Designing an antibody Fv against an AraC effector-binding domain-containing protein

The target is an AraC effector-binding domain-containing protein: MNYEIVTLKEKIVVGIGAKTGNNDPDCSKIIGGLWQKFMGDGILESIKNKVNAYCIGLYSDYDDTSYYVTVGCEVTKNGNPELTEKRIVTGQYAVFSVKGDVVKDVADAWEKIWAMPLDRSFSGDFEEYLSNDNGVADINIYIALK

The starting binder, numbered sequentially along each of VH and VL, is: VH: QVQLQESGPGLVKPSETLSLTCTVSGFSNSFLQWHWVRQAPGKGLEWLGVIMVGFFTSYNTPFTSRLTISVDTSKNQFSLKLSSVTAADTAVYYCARQGLGGIDHWGQGTLVTVSS VL: EIVLTQSPDFQSVTPKEKVTITCRASQSVKDLLHWYQQKPDQSPKLLIKHASELESGIPSRFSGSGSGTDFTLTINSLEAEDAATYYCQQSKTTLKTFGQGTKLEIK

Modelled complex:
Amino acid sequence: MNYEIVTLKEKIVVGIGAKTGNNDPDCSKIIGGLWQKFMGDGILESIKNKVNAYCIGLYSDYDDTSYYVTVGCEVTKNGNPELTEKRIVTGQYAVFSVKGDVVKDVADAWEKIWAMPLDRSFSGDFEEYLSNDNGVADINIYIALK
Amino acid sequence: QVQLQESGPGLVKPSETLSLTCTVSGFSNSFLQWHWVRQAPGKGLEWLGVIMVGFFTSYNTPFTSRLTISVDTSKNQFSLKLSSVTAADTAVYYCARQGLGGIDHWGQGTLVTVSS
Amino acid sequence: EIVLTQSPDFQSVTPKEKVTITCRASQSVKDLLHWYQQKPDQSPKLLIKHASELESGIPSRFSGSGSGTDFTLTINSLEAEDAATYYCQQSKTTLKTFGQGTKLEIK
Repeated sequence: MNYEIVTLKEKIVVGIGAKTGNNDPDCSKIIGGLWQKFMGDGILESIKNKVNAYCIGLYSDYDDTSYYVTVGCEVTKNGNPELTEKRIVTGQYAVFSVKGDVVKDVADAWEKIWAMPLDRSFSGDFEEYLSNDNGVADINIYIALK
Repeated sequence: QVQLQESGPGLVKPSETLSLTCTVSGFSNSFLQWHWVRQAPGKGLEWLGVIMVGFFTSYNTPFTSRLTISVDTSKNQFSLKLSSVTAADTAVYYCARQGLGGIDHWGQGTLVTVSS
Repeated sequence: EIVLTQSPDFQSVTPKEKVTITCRASQSVKDLLHWYQQKPDQSPKLLIKHASELESGIPSRFSGSGSGTDFTLTINSLEAEDAATYYCQQSKTTLKTFGQGTKLEIK
């Protein structure tokens, strides 16, 4: 699986989130429920100060068995006090391009990434959803590096 | 430019299934929600449901047992099926697109009459 | 379900007058309230999004205001072409709802 290395400056992400983990039997339901609420309950529309139209799934605050997942948008400043705020940390990232189904092809991409010998920092990893044209999505997955 | 067009039979018999297709052209790179809305003669707008492919489908409460919204991505189409129709389901049916604020694109509408 | 109640149901209006239509939500929809115009035998057309943002290509005589539960559509200096039915609609929840409509006719 091919990737590019990029350097990012800090990004502010606002949205909704929850704690879960890959061994949580409700993991898929929790993450899926966040996306359904974010898209269907007008949360995406309500976010002020968006940098662009992209949606972000951010995995942060890792510990041994869990992480916090935030579904949201990048903003220039937080004008949304009721929403969760997280930060994408300045640093180097491996960037993987995925085009296809938002469920199957994203899951397949993560499985491949987990098998790779990447020097991950675990400062925060994220999916950036560029478009979704009738179920064919254009997505970048960013993996934080040391 | 996004364009939407409804197609399907204009006459449906009571107790049968009303089936409509919305053909979408002029694709966009945004996350979009695709709606069905109807309007009985002389009445107001009634929201039927929405699909956002890969994320969710939601139906108006009175229709949850009779309504199915689905997508054929290979044909750039989304569809409405409403089962067990009665004369009360006679209406103009619109397909529509929601962007980041309100429903910004509407089809021309198609009249479906439920009559024996 | 969020119920939207418009007032009035019907209004006979004179050109060049200021017209005000209200929409009341049964619970807060914040600013996720939109206004549509539907002329006879036409599809609905988005006028105002997010309570007060004028949609591109809509004349500046249309304006919207409000937040939470109480919203207003205003037409300053009504024109004959504004004879139509007007609907409010909320997108705060996945179960979308429309108001019952307000019909404007020219005297």

Every structure and binding outcome here is computed rather than measured.

The VH F56R + VH L100R mutant is predicted to engage the target far less strongly than its parent, the starting design. In the parent, VH F56 rests against target Q36, M39 and G40, and VH L100 against target L44. The mutant cannot be placed reliably, but charged arginines plausibly suit these largely nonpolar contacts poorly.

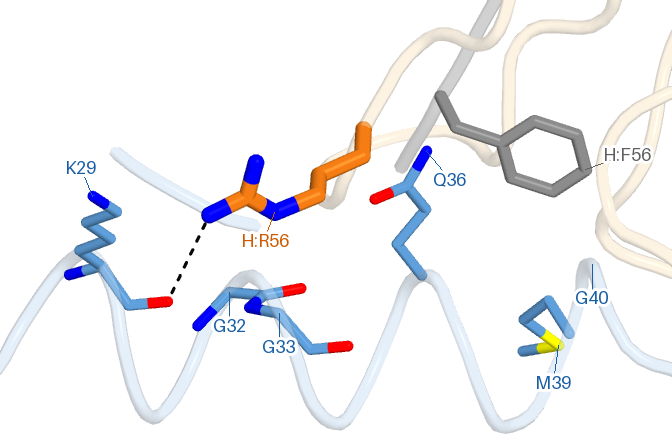
VH F56R is shown near target Q36, M39 and G40, with the old side chain gray, the new one orange and target residues blue. The close-ups each come from a single predicted structure, whose polar contacts are dashed; the text goes by what most predictions agree on, which may be fewer bonds.

For VL L32K + VL S91N, predicted binding is sharply down. The parent's VL L32 lies against target G42 and E45, while VL S91 hydrogen-bonds to that glutamate. No dependable complex emerges, so either substitution could be responsible.

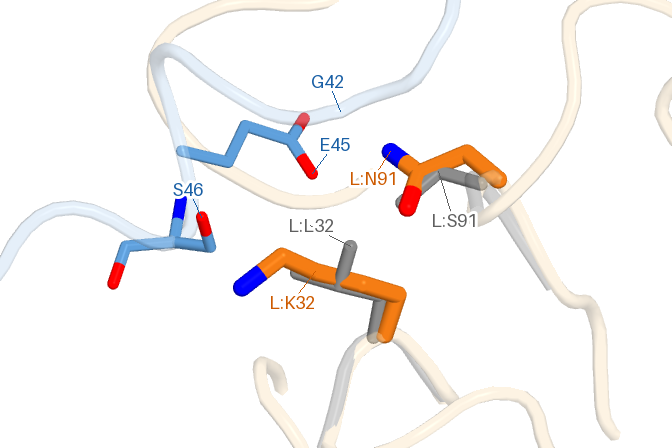
VL L32K + VL S91N is laid onto the parent's pose beside target G42, E45 and S46.

With VH G102R + VL H50Y, binding is expected to deteriorate greatly. VH G102 has no steady target contact, and VL H50 only grazes target E45. Both replacements are larger and may crowd their neighbors, but the mutant's placement is uncertain and the contacts do not explain the loss.

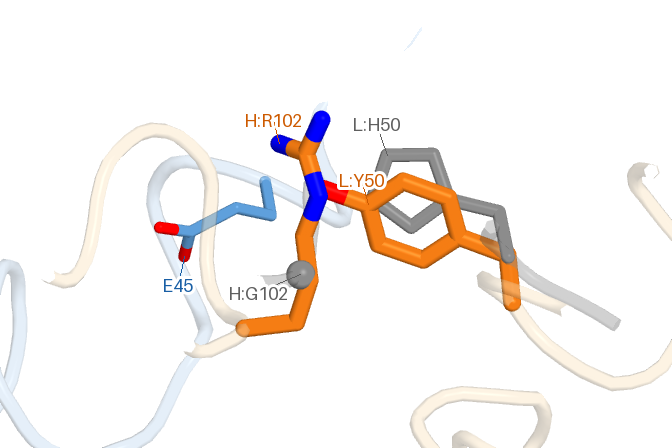
VH G102R + VL H50Y is shown with target E45.

The prediction is that VH S30A + VL L32P greatly weakens binding. VH S30 only brushes target N132, whereas VL L32 sits against target G42 and E45. Proline restricts the backbone and could distort CDR-L1, though there is no trustworthy pose to check.

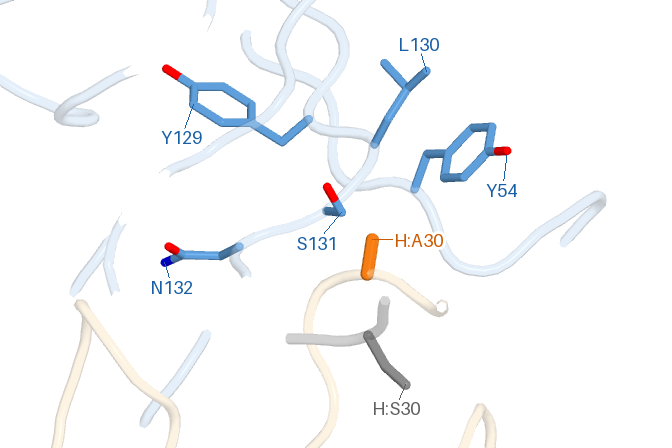
VH S30A is shown near target S131 and N132.

The VH F31Q + VH M52Y mutant is modelled as binding far less strongly than the parent. VH F31 spans target M39, C55, Y129, S131 and N132, and VH M52 also meets target M39. The new contacts are unresolved, but glutamine may sacrifice broad aromatic packing, and tyrosine may fit poorly where flexible methionine sits.

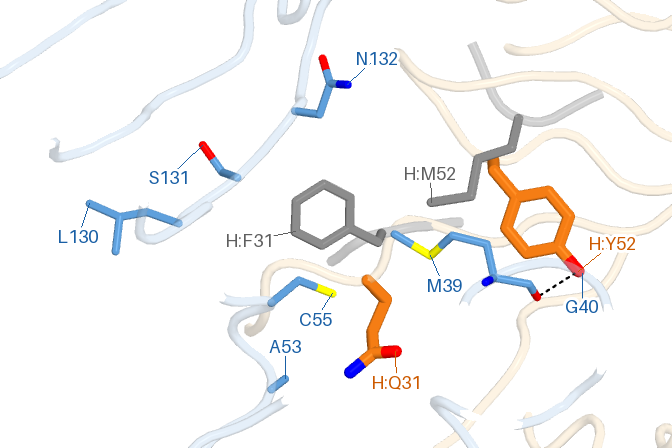
VH F31Q + VH M52Y is shown with target M39, C55, S131 and N132.

For VH Q98R + VH G101R, computed binding is down. VH R98 turns a hydrogen bond with target E45 into a salt bridge, while VH R101, like the glycine, only skims that residue. VL T94 also gains hydrogen bonds to target G40 and D41. These gains do not explain the decline; accommodating two bulky cations in CDR-H3 may be costly.

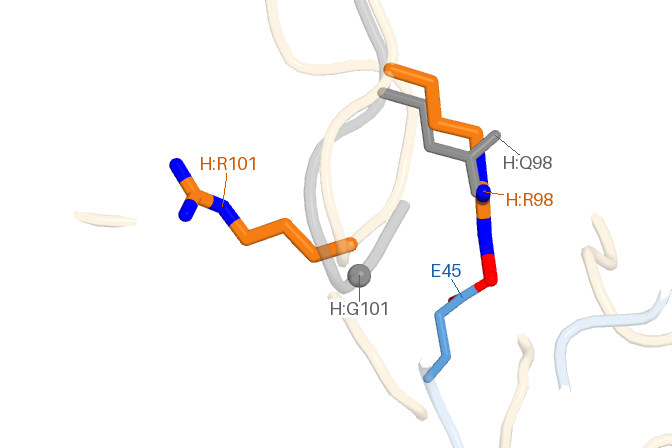
VH Q98R + VH G101R is shown with target E45.

With VH L32N + VH Q33K, binding is expected to improve. VH K33 keeps the hydrogen bond to the target M39 backbone and adds a salt bridge to target E45, which loses its bond to VL S91. VH N32 comes into slight contact with target N132. Charge pairing may help, though neither substitution is isolated. This mutant becomes the parent.

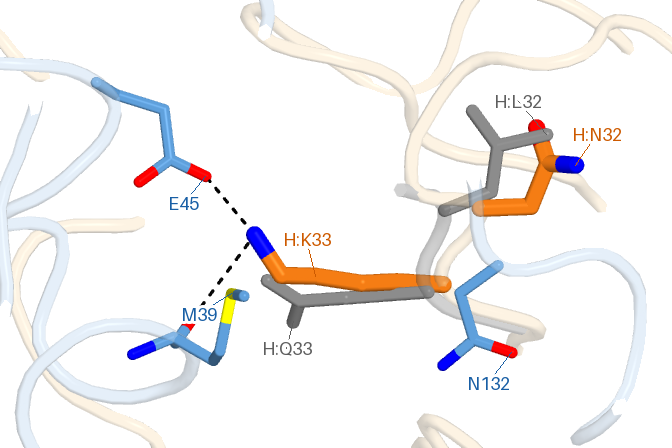
VH L32N + VH Q33K is shown with target M39, E45 and N132.

The prediction is that VH N32T + VL L32R weakens binding. VH T32 gives up the light touch on target N132. VL R32 trades leucine's packing against target G42 and E45 for a hydrogen bond to the glycine's backbone, and VH Q98 loses its bond to target E45. The new polar contact seems a poor exchange.

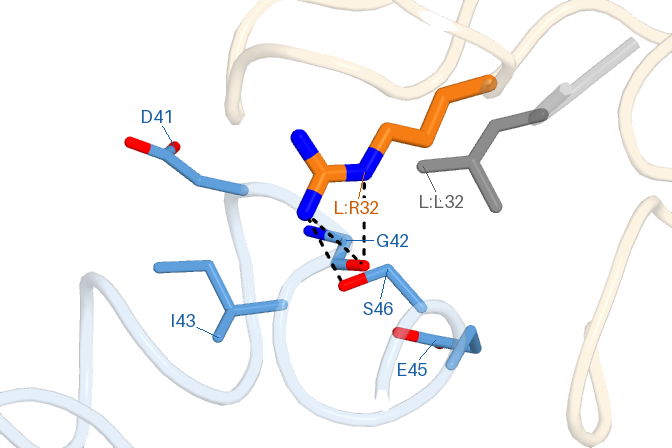
VL L32R is shown near target G42, E45 and S46.

The VH K33Q + VL K92R mutant is predicted to engage the target about as strongly as the parent. VH Q33 still bonds to the target M39 backbone, and the salt bridge to target E45 gives way to the VL S91 hydrogen bond. VL R92 gains a bond to the backbone of target D41, while VL T94 loses one to that residue. These exchanges may cancel, and the parent is retained.

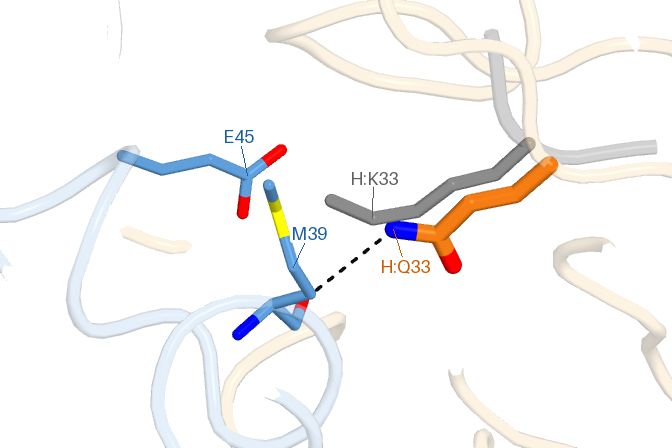
VH K33Q is shown with target M39 and E45.

For VH F55Q + VL L32E, predicted binding is steeply down. The parent's VH F55 covers a hydrophobic patch of target W35, M39 and V102. With no reliable mutant complex, we can only infer that glutamine covers it poorly, or that VL E32 repels target E45.

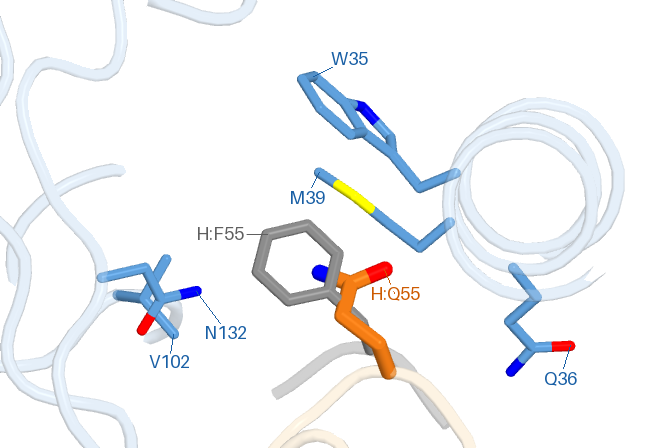
VH F55Q is shown with target W35, M39 and V102.

With VH V53I + VL L32F, modelled binding deteriorates greatly. VH I53 preserves valine's contacts with target N132, N134 and G135, and VL F32 extends leucine's reach to target S46. Elsewhere, target N134 swaps its hydrogen bond from VH W34 to VH N76, VH N29 leaves target S131, and VH Q98 releases target E45. Added bulk may be shifting the interface.

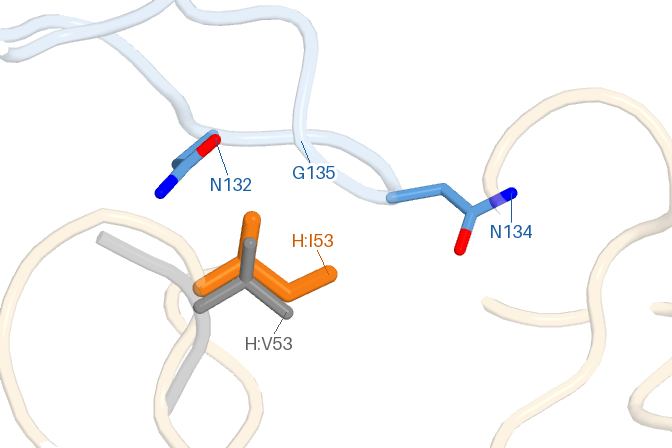
VH V53I is shown with target N132, N134 and G135.

The expectation is that VH F31Y + VH L100P weakens binding. VH Y31 hydrogen-bonds to the target Y129 backbone and meets target M39 and C55, but no longer packs against target Y129, S131 or N132. VH P100 abandons target L44, and VH Q98 again loses target E45. Lost packing, including that of VH F55 against target V102, may outweigh the new bond.

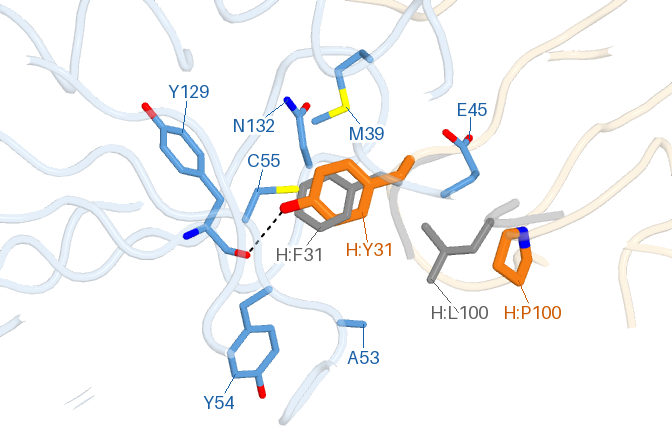
VH F31Y + VH L100P is shown with target M39, E45, C55 and Y129.

The VH N29E + VH V53I mutant is computed to bind about as strongly as the parent, which stays. VH E29 leaves target S131 and grazes target D133. VH I53 keeps its backbone bond to target N132 but loses its packing, and VH W34 releases target N134. Since isoleucine is tolerated here, VL L32F is the likelier cause of the earlier large drop.

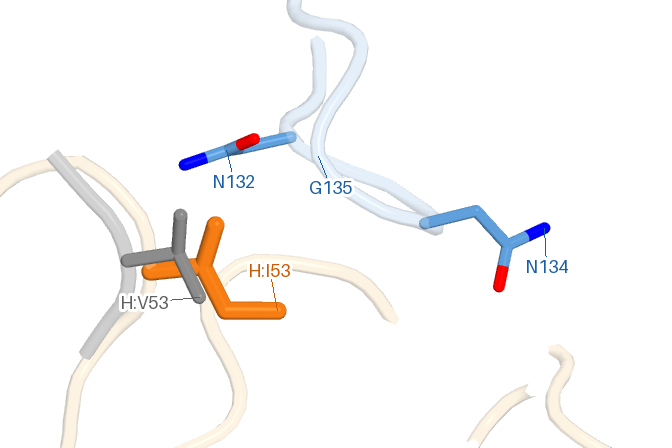
VH V53I is shown beside target N132, N134 and G135.

For VH F55W + VH L100F, predicted binding is flat. Both keep their old contacts, with VH W55 adding target Y129 and N132 and VH F100 adding target A53. These sites appear to accept larger hydrophobic groups without benefiting, and neither substitution is carried forward.

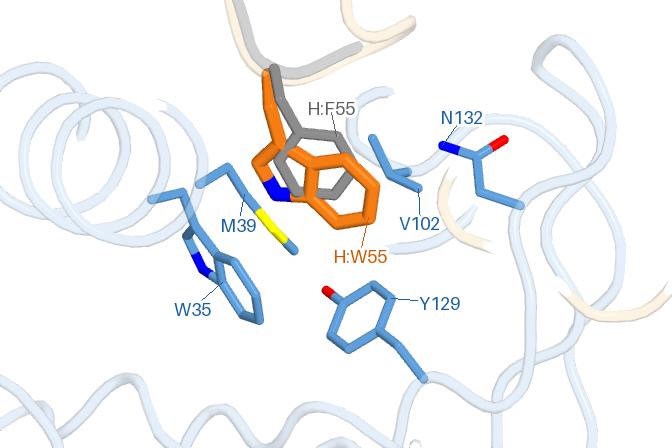
VH F55W is shown with target W35, M39, V102, Y129 and N132.

With VH M52L + VH G101S, binding is expected to improve. VH L52 maintains contact with target M39, while VH S101 gives target E45 a hydrogen bond that glycine did not. VL S91 regains that glutamate and VL T94 adds bonds to target G40 and D41, although the VH K33 salt bridge disappears. A richer hydrogen-bond network or leucine's fit could account for the gain. This mutant becomes the parent.

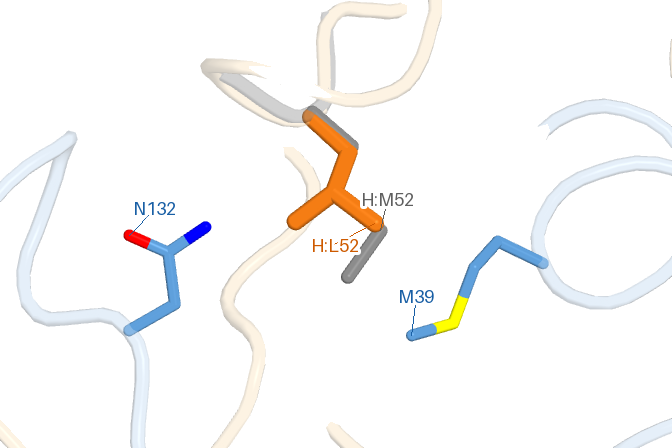
VH M52L is shown with target M39 and N132.

The prediction is that VH F27Y + VH G99E strengthens binding. Neither position steadily contacts the target in the parent. VH Y27 now hydrogen-bonds to target N134, and VH L100 gains contact with target E45. The tyrosine hydroxyl is a tempting explanation, but VH E99, still without a steady contact, might act through loop shape. Both substitutions join the parent.

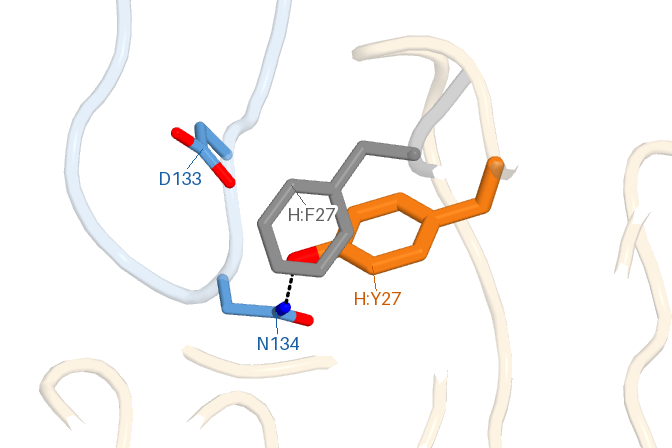
VH F27Y is shown with target D133 and N134.

The VH S30A + VH L100G mutant is predicted to engage the target less strongly than the parent. VH A30 brushes target N132 just as serine does, but VH G100 forfeits the packing against target L44 and E45. VH Q98 and VH N29 lose hydrogen bonds to target E45 and N132 respectively, although the VH K33 salt bridge returns. Removing leucine probably uncovers nonpolar surface and loosens CDR-H3.

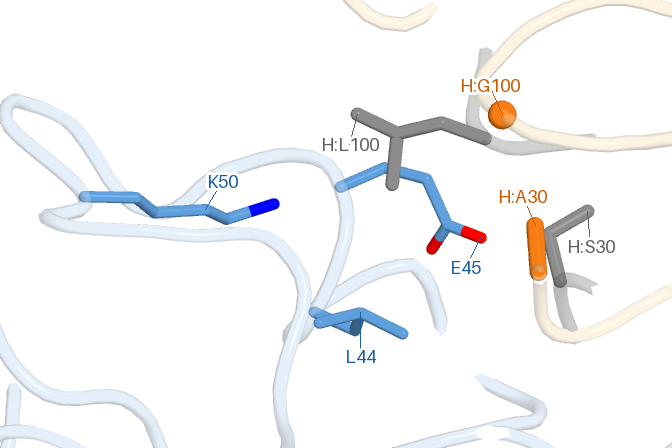
VH S30A + VH L100G is shown with target L44, E45 and K50.

The best design is therefore the last parent, which carries F27Y + L32N + Q33K + M52L + G99E + G101S in VH and an unchanged VL. It has a confidently modelled interface and is predicted to bind far better than the start.

Its sequence is: VH: QVQLQESGPGLVKPSETLSLTCTVSGYSNSFNKWHWVRQAPGKGLEWLGVILVGFFTSYNTPFTSRLTISVDTSKNQFSLKLSSVTAADTAVYYCARQELSGIDHWGQGTLVTVSS VL: EIVLTQSPDFQSVTPKEKVTITCRASQSVKDLLHWYQQKPDQSPKLLIKHASELESGIPSRFSGSGSGTDFTLTINSLEAEDAATYYCQQSKTTLKTFGQGTKLEIK

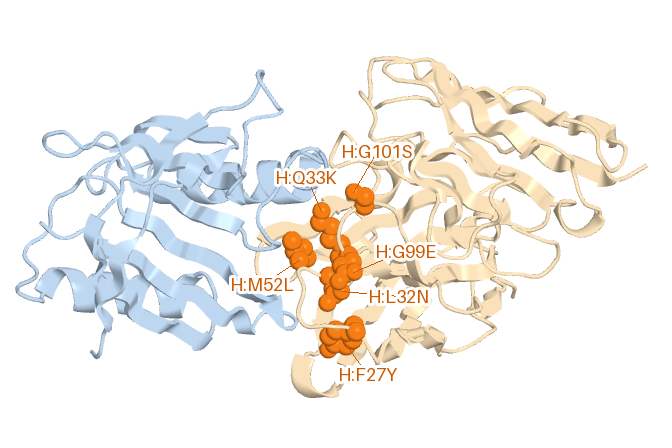
The final complex is shown with the target pale blue, the binder pale orange and side chains that differ from the start as orange spheres.

Against this target, the predictions favor a hydrophobic core around target M39, built from aromatic residues at VH 31, 55 and 56 with leucine at VH 52. They also favor a substantial nonpolar side chain, leucine or phenylalanine, at VH 100 against target L44. At VL 32, beside target G42 and E45, leucine is preferred: every mutant replacing it fares worse, although each carries a second substitution.

Around that core, the predictions favor well-placed hydrogen bonds. VH Q98, VH S101 and VL S91 surround target E45, while VH K33, VL T94 and VL K96 hold the target backbone from M39 to D41. VH Y27 and VH W34 meet target N134, and the backbones of VH N29 and VH V53 bond to target N132. VL K30 and VL D31 pair with target E82 and K48, though their importance is untested.

The predictions disfavor mutants that put charged or polar groups in place of hydrophobic contacts, proline or glycine at VH 100, or arginines in CDR-H3. A salt bridge to target E45 does not by itself signal better predicted binding. Because all substitutions come in pairs, these preferences are firmer for the combinations than for any single residue.